Designing a nanobody against FlbT

The target is the flagellar biosynthesis repressor FlbT from Sphingomonas sp. Leaf231. Its binding site combines hydrophobic helix surfaces with charged side chains and neighbouring loops.

Target sequence: MLRISLADGERIIVNGAVLRSVGRSCFDVETQTALLRGRDVMRTEEADTPARRLYFACMMAYIEPERAHFHRVTIAGLAGELYAVLARPDIRRCCFSVMEHASDTKYYKALVECRKLIQYEGEILGRVRQDTAEDPLP

Starting nanobody: QVQLQESGGGLVQAGGSLRLSCAASGNSISGYVMGWYRQAPGKEREFVAGILLGFGQYADSVKGRFTISRDNAKNTVYLQMNSLKPEDTAVYYCAAVYLDTFTKYWGQGTQVTVSS

Structure prediction before any mutation:
């Protein structure tokens, strides 16, 4: 049995339904079910990078199990593309782990790996945005 | 090593549009974050837009007006600039950032001048 407390306005996804708490609420989860707390939910507009779109696909496979096979195609494609362009060995292992977890229908574990990819991707893009102040012209 | 050559710059009236091109040679652009940067007289070079695996990122000052895209078959990156303002006047540079080493390769730059 899992007990969940939600603050006012906090969101949770239960079996694909998006619930938003009005006031404080508390629930016991009496059966096994797909659950995502608000901080783990990614909105469509937030999926604006390759790693974020990969996370989004894994999230959708987790919360929409009837359509998971469609999301698996997206997962395999994006994870493969990231694997091909990212050279750092531990990040390449994360890409592979996402594919392995998705193939085993362990989508929540795939999400955990995607967070590592999102963090690394943010570091790369941050370097791109910051690097020009000190470079001499060619 | 990758070599980059920009084209498409010029003089345009405020509110107008230009499309910049960055042709790459020597290596495929698919392994790079491709980007556009600009430098106005007396200012530091600043990021304008970048693209990774078809996903674009933009500086706040150009978001909604500029669009970055790539054509892997032509090994070329584009910057579509709409609703141009005099503040957009600068030399625009294409850059390729290699994701393995973070080595940057720069183009020669193309002048964009927006008259009021």
């Amino acid at each position: 049995m899992l007990r969940i407390s939600l603050a006012d306005g906090e969101r949770i996804i239960v079996n694909g339904a998006v619930l938003r708490s009005v006031g404080r609420s508390c629930f016991d989860v009496e059966t096994q079910t797909a659950l995502l707390r608000g901080r783990d939910v990614m909105r469509t507009e937030e999926a604006d990078t390759p790693a974020r779109r990969l996370y989004f696909a894994c999230m959708m496979a987790y919360i929409e199990p009837e359509r998971a096979h469609f999301h698996r195609v997206t997962i395999a494609g994006l994870a493969g593309e990231l694997y091909a362009v990212l050279a750092r060995p531990d990040i390449r292992r994360c890409c592979f782990s996402v594919m392995e977890h998705a193939s085993d229908t362990k989508y929540y574990k795939a999400l955990v790996e995607c967070r590592k990819l999102i963090q690394y991707e943010g570091e790369i893009l941050g370097r791109v945005r910051q690097d020009t102040a000190e470079d001499p012209l060619p | 090593q990758v070599q980059l050559q920009e084209s498409g710059g010029g003089l345009v009236q405020a509110g107008g549009s230009l499309r910049l091109s960055c042709a790459a040679s020597g290596n495929s652009i698919s392994g790079y974050v491709m980007g556009w940067y600009r430098q106005a007289p007396g200012k530091e070079r600043e990021f304008v837009a970048g693209i990774l695996l078809g996903f674009g990122q933009y500086a706040d000052s150009v978001k909604g007006r500029f669009t970055i895209s790539r054509d892997n078959a032509k090994n070329t990156v584009y910057l579509q600039m709409n609703s141009l303002k005099p503040e957009d006047t600068a030399v625009y540079y294409c850059a390729a950032v290699y994701l393995d080493t973070f080595t940057k390769y720069w183009g020669q730059g193309t002048q964009v001048t927006v008259s009021s």

Residues are numbered sequentially along each chain, rather than by an antibody scheme, and every mutation is in the binder. All structures and binding outcomes here are computed, not measured.

Mutant 1. Problem: In CDR3, p.Leu99Thr replaces a leucine resting against target Val85 and Ile124. Would ordering this mutant be expected to give a better binder than the starting design? Solution: Yes, a better one is predicted, and it becomes the current lead. Thr99 hydrogen-bonds to the target backbone at Val85 and Ala87, touches Leu86 and Ile124, and bonds to Tyr120 through its own backbone. A hydroxyl on a short side chain probably suits the exposed backbone where this target helix ends.

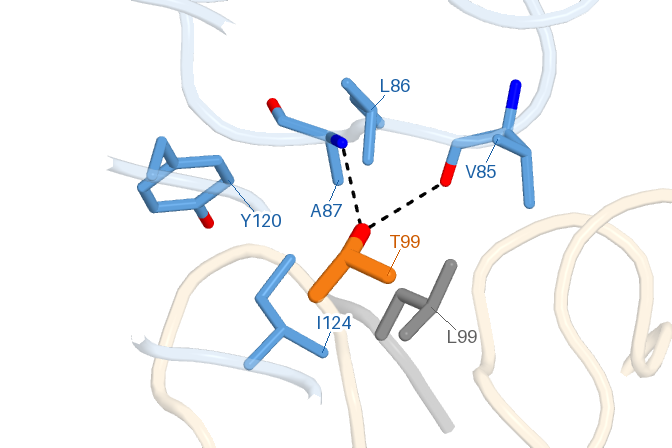
The p.Leu99Thr site, with the old side chain gray, the new one orange, and target Val85, Leu86, Ala87, Tyr120 and Ile124 blue. Each close-up shows one of several predicted models, with close polar atoms joined by dashes; a bond that most other predictions lack is treated as absent in the text.

Mutant 2. Problem: Met34 in CDR1 has no stable target contact, while Phe102 in CDR3 lies against target Tyr120, Glu123, Ile124 and Arg127. Do p.Met34Val and p.Phe102Gln leave predicted affinity unchanged? Solution: No, predicted affinity actually increases, and both are carried forward. Val34 makes no stable contact either. Gln102 hydrogen-bonds to target Glu123 while keeping the Ile124 contact and a backbone bond to Arg127. An amide plausibly suits this charged edge, though neither mutation is tested alone.

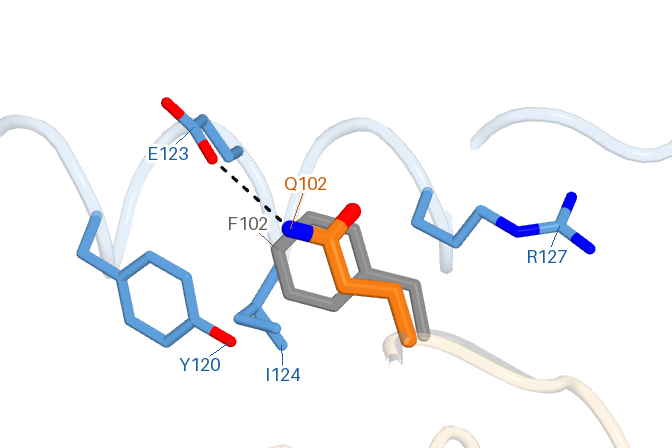
The p.Phe102Gln site beside target Tyr120, Glu123, Ile124 and Arg127.

Mutant 3. Problem: Phe55 in CDR2 covers target Thr49, Pro50 and Arg53. Lys104 in CDR3 bonds to the target backbone at Arg127 and Gln130 and forms a salt bridge with Asp135. Do p.Phe55Leu and p.Lys104Gln give better predicted affinity than the current lead has? Solution: No, poorer affinity is predicted. Leu55 keeps the same partners, but Gln104 holds none. The binder shifts, and its framework Tyr37 trades a hydrogen bond to the backbone of target Val128 for one to Leu125. Losing the lysine's bonds may be responsible, but the pairing leaves this open.

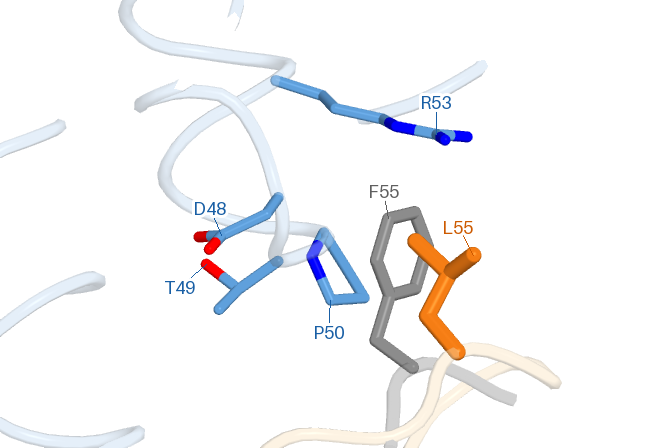
The p.Phe55Leu site beside target Asp48, Thr49, Pro50 and Arg53.

Mutant 4. Problem: Gln57 in CDR2 only grazes target Asp48, Thr49, Leu125 and Arg129. Is modelled binding enhanced by p.Gln57Arg? Solution: No, it is predicted to be greatly diminished. Arg57 sits near target Arg52, and the binder moves, taking its Val33, Tyr37 and Phe47 off target Val128. Repulsion between the arginines is a likely cause.

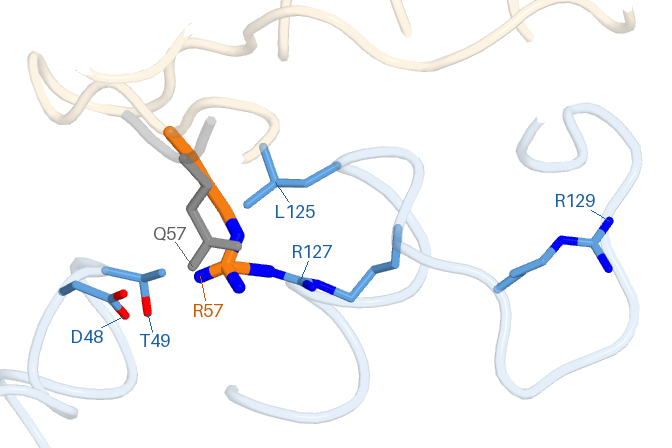
The p.Gln57Arg site with target Asp48, Thr49, Leu125, Arg127 and Arg129.

Mutant 5. Problem: Val33 in CDR1 contacts target Ile124 and Val128, and Gly50 in CDR2 just reaches that same valine. Might a mutant with p.Val33Tyr and p.Gly50Met be expected to bind more poorly? Solution: Yes, poorer binding is expected. Tyr33 meets target Ile124 and Leu125, and Met50 meets target Leu125 and Val128. New hydrogen bonds appear elsewhere, but binder Leu52 loses target Pro50 and Val85. The combined bulk may disturb the surrounding fit.

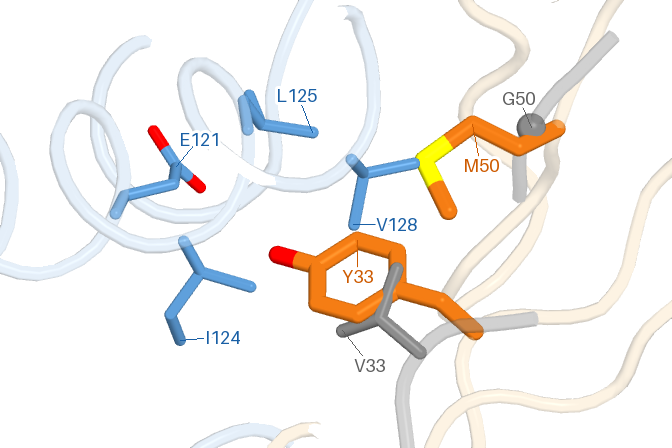
The p.Val33Tyr and p.Gly50Met sites with target Glu121, Ile124, Leu125 and Val128.

Mutant 6. Problem: Leu53 in CDR2 nestles among target Pro50, Glu81, Leu82 and Val85. Does p.Leu53Val cost anything in predicted binding? Solution: No, predicted binding holds about level, and the current lead stays. Val53 loses target Val85 but keeps the other partners, so a smaller hydrophobic side chain appears sufficient for this patch.

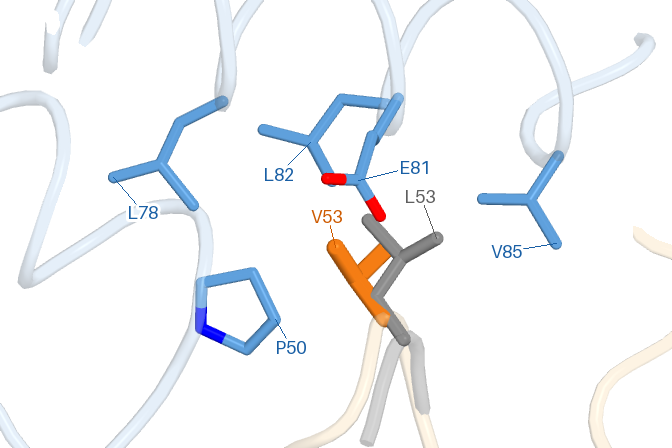
The p.Leu53Val site with target Pro50, Leu78, Glu81, Leu82 and Val85.

Mutant 7. Problem: Gly31 in CDR1 brushes target Val85, and Gln102 hydrogen-bonds to target Glu123. Would ordering p.Gly31Leu with p.Gln102Glu be expected to give a better binder? Solution: No, a worse one is predicted. Leu31 only skims target Ala84 and Val85. Glu102 still contacts target Ile124 and Arg127, but puts a negative charge beside Glu123 in place of the hydrogen bond. Repulsion is plausible, although the leucine may also contribute.

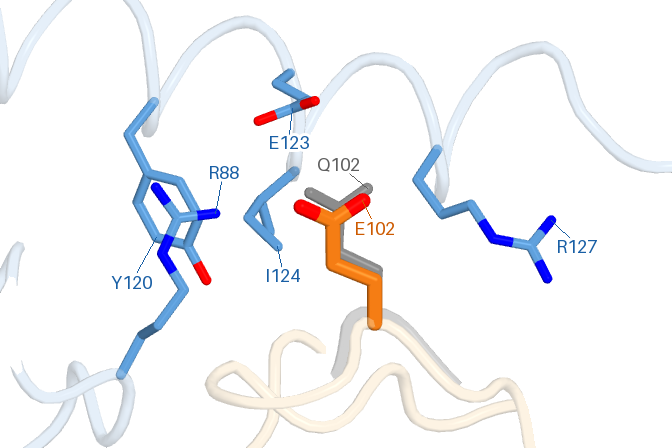
The p.Gln102Glu site with target Arg88, Tyr120, Glu123, Ile124 and Arg127.

Mutant 8. Problem: In CDR3, Thr99 bonds to the target backbone at Val85 and Ala87, while Asp100 touches target Ala87 and Arg88 and makes a backbone bond to Tyr120. Do p.Thr99Tyr and p.Asp100Asn leave predicted affinity intact? Solution: No, predicted affinity drops sharply. Tyr99 keeps the hydrophobic contacts but loses threonine's side-chain hydrogen bonds, probably because its hydroxyl sits too far out. Asn100 bonds to the backbone of target Ala87 but gives up Arg88 and Tyr120. Either mutation could account for the drop.

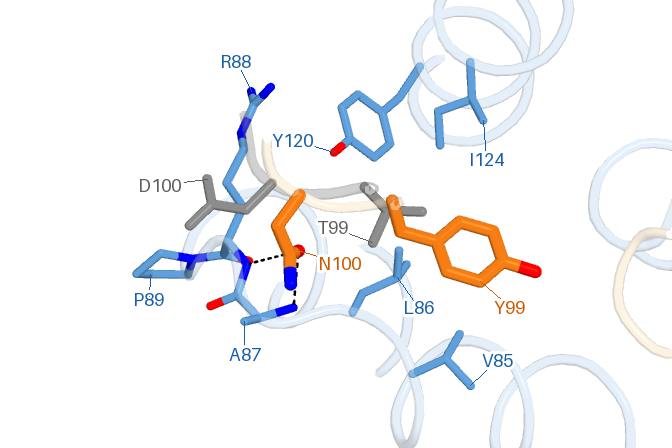
The p.Thr99Tyr and p.Asp100Asn sites with target Val85 through Pro89, Tyr120 and Ile124.

Mutant 9. Problem: The mutation p.Val33Ile adds one carbon to a CDR1 side chain lying against target Ile124 and Val128. Does it give better predicted affinity than the current lead has? Solution: No, far poorer affinity is predicted. Ile33 contacts target Ile124 and Leu125, and the binder slides, pulling its Tyr37 and Phe47 away from target Val128. There seems to be little spare room here.

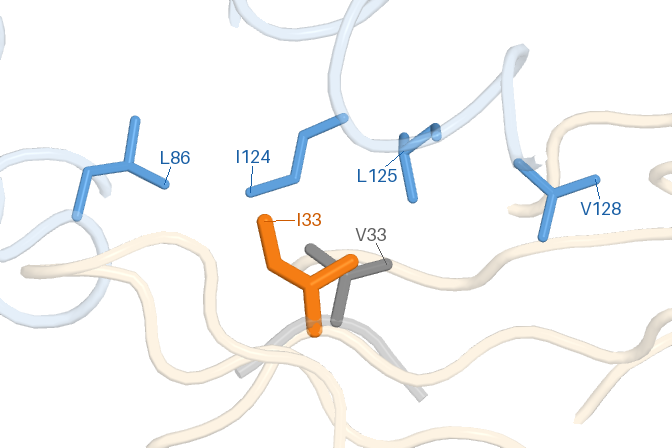
The p.Val33Ile site with target Leu86, Ile124, Leu125 and Val128.

Mutant 10. Problem: The mutation p.Leu53Ile moves the branch point of the CDR2 side chain touching target Pro50, Glu81, Leu82 and Val85. Is modelled binding enhanced? Solution: No, modelled binding is essentially unaltered, so leucine stays. Ile53 keeps all the same partners, suggesting that this patch accepts several aliphatic shapes.

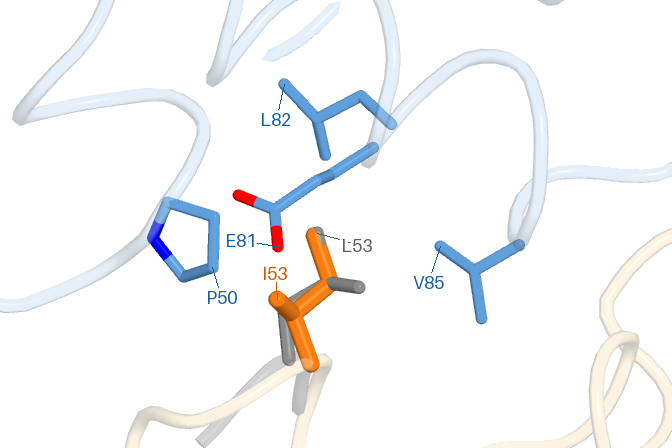
The p.Leu53Ile site with target Pro50, Glu81, Leu82 and Val85.

Mutant 11. Problem: Binder Lys104 lies near the like charge of target Arg127, bonds to the backbone there and at Gln130, and pairs with Asp135. Might p.Lys104Glu be expected to bind more poorly? Solution: Yes, much poorer binding is expected. Glu104 gains a salt bridge with target Arg127, but loses the backbone bonds and brings a negative charge near Asp135. Glutamate cannot donate hydrogen bonds to carbonyls as lysine does, and the new bridge apparently fails to compensate.

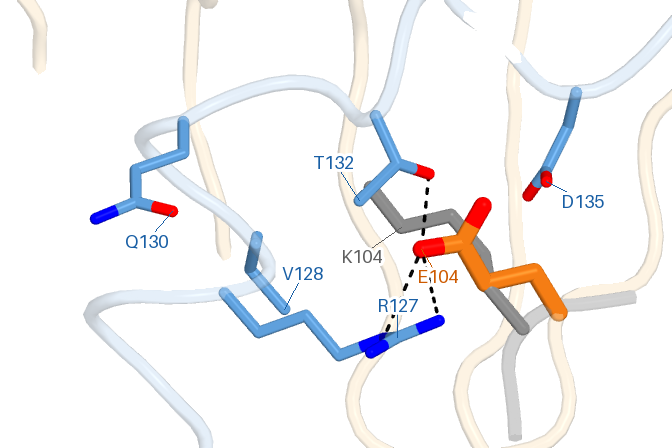
The p.Lys104Glu site with target Arg127, Val128, Gln130, Thr132 and Asp135.

Mutant 12. Problem: Tyr58 in CDR2 lightly touches target Arg129, and Asp100 engages target Ala87, Arg88 and Tyr120. Do p.Tyr58Arg and p.Asp100Asn cost anything in predicted binding? Solution: Yes, a large loss is predicted. Arg58 finds no lasting partner, Asn100 keeps only target Ala87, and the binder shifts off target Val128. Both mutations make the binder more positive near target arginines, which may be unfavorable, but their effects cannot be separated.

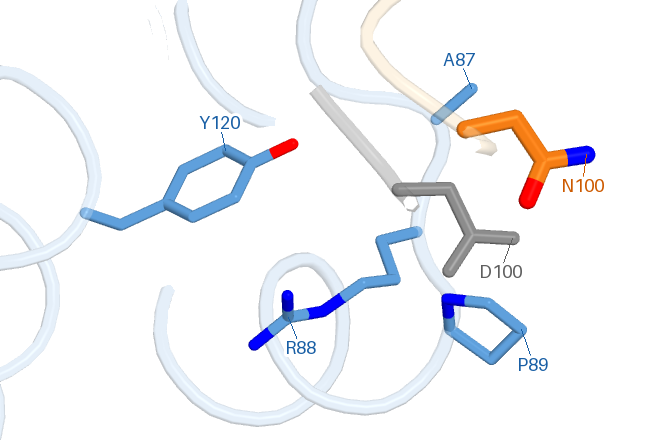
The p.Asp100Asn site with target Ala87, Arg88, Pro89 and Tyr120.

Mutant 13. Problem: Tyr32 in CDR1 makes only glancing contact with target Val85. Would ordering p.Tyr32Phe be expected to give a better binder? Solution: No, a worse one is predicted. Phe32 has no stable target contact, and the binder's Val33 and Tyr37 move from target Val128 to Leu125. The contacts do not explain why removing this hydroxyl moves the binder.

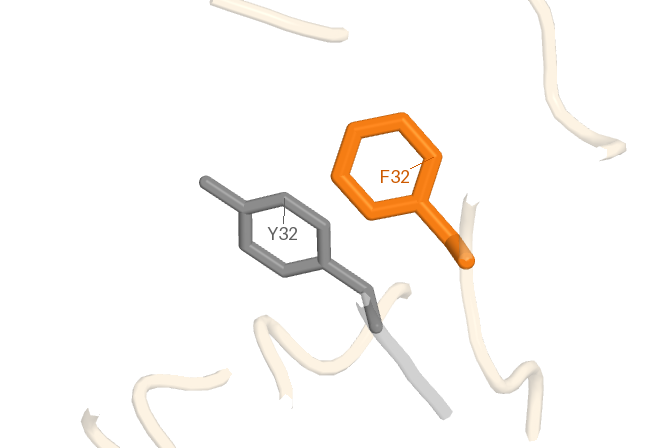
The p.Tyr32Phe site, with no target residue close enough to be drawn.

Mutant 14. Problem: Val33 in CDR1 rests on target Ile124 and Val128, while Tyr58 in CDR2 grazes target Arg129. Do p.Val33Ala and p.Tyr58Phe leave predicted affinity unchanged? Solution: No, predicted affinity actually increases, and this mutant becomes the current lead. Both new side chains touch those same partners only lightly. However, binder Phe55 and Gln57 now settle against target Leu125, the glutamine also bonding to its backbone. The smaller alanine may let CDR2 seat differently, though neither mutation can be credited alone.

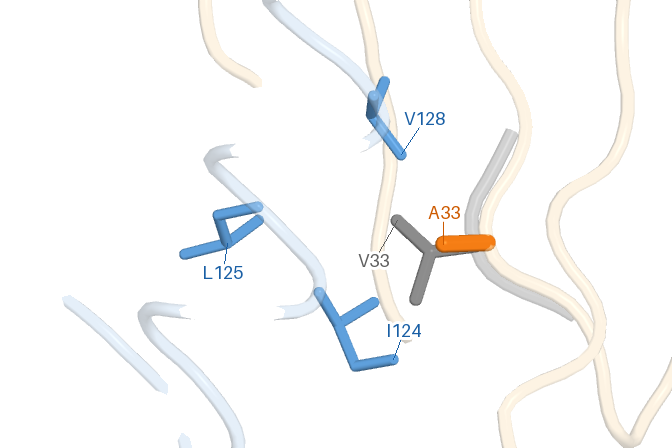
The p.Val33Ala site with target Ile124, Leu125 and Val128.

Mutant 15. Problem: Gly35 in CDR1 lies just within reach of target Val128. Does p.Gly35Thr give better predicted affinity than the current lead has? Solution: No, far poorer affinity is predicted. The binder cannot be placed reliably on the target, so no new contacts can be described. One possibility is that threonine fills space that target Val128 needs.

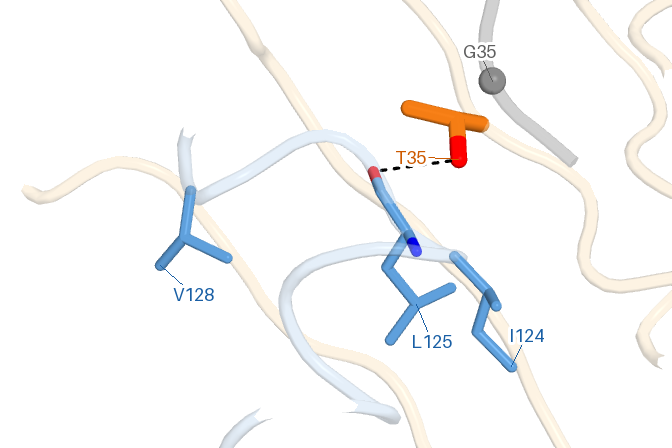
The p.Gly35Thr site with target Ile124, Leu125 and Val128.

Mutant 16. Problem: Ala33 in CDR1 only skims target Ile124 and Val128. Is modelled binding enhanced by p.Ala33Tyr? Solution: No, it is predicted to be greatly diminished. Tyr33 hydrogen-bonds to target Glu121 and contacts Ile124 and Leu125, but the binder shifts and its Tyr37 loses the bond to target Val128. As with isoleucine, extra bulk here seems to cost more than its contacts repay.

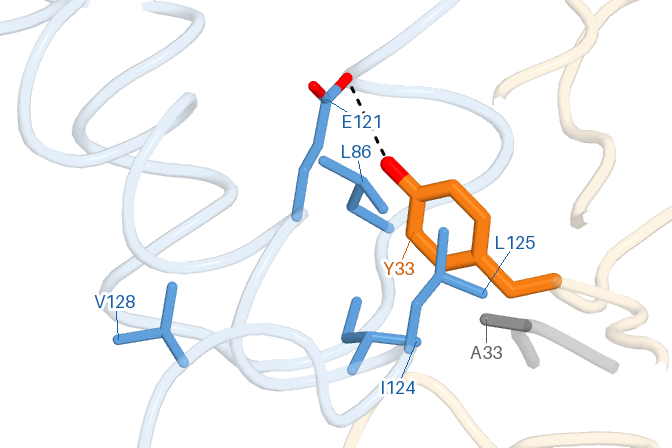
The p.Ala33Tyr site with target Leu86, Glu121, Ile124, Leu125 and Val128.

The best design overall is mutant 14, which carries p.Val33Ala, p.Met34Val, p.Tyr58Phe, p.Leu99Thr and p.Phe102Gln. It is predicted to bind far better than the starting nanobody, and its interface is modelled with confidence.

Final sequence: QVQLQESGGGLVQAGGSLRLSCAASGNSISGYAVGWYRQAPGKEREFVAGILLGFGQFADSVKGRFTISRDNAKNTVYLQMNSLKPEDTAVYYCAAVYTDTQTKYWGQGTQVTVSS

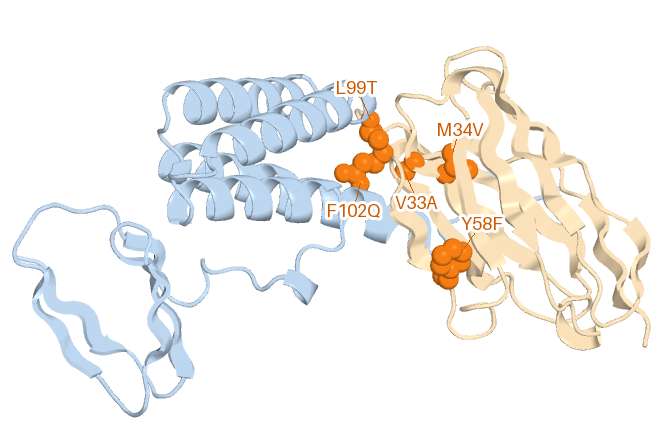
The whole final complex, with the target pale blue, the binder pale orange and side chains that differ from the start as orange spheres.

The predictions favor a binder that holds target Val128 with framework Tyr37 and Phe47, with small residues nearby at binder positions 33 and 35, and perhaps 50. Every mutant that loses the bond from binder Tyr37 to target Val128 fares worse. In CDR2, hydrophobic residues at 52, 53 and 55 cover target Pro50, Leu82, Val85 and Leu125, with leucine, isoleucine and valine about equivalent at 53. Neutral binder Gln57 adds a bond to the target backbone.

In CDR3, the predictions favor well-placed polar groups: threonine at 99 and lysine at 104 for the target's exposed backbone and, on the weaker evidence of paired mutations, aspartate at 100 beside target Arg88 and glutamine at 102 for target Glu123. They argue against bulk at binder positions 33 and 35, arginine at 57, glutamate at 104 and probably 102, and removal of the hydroxyl from binder Tyr32.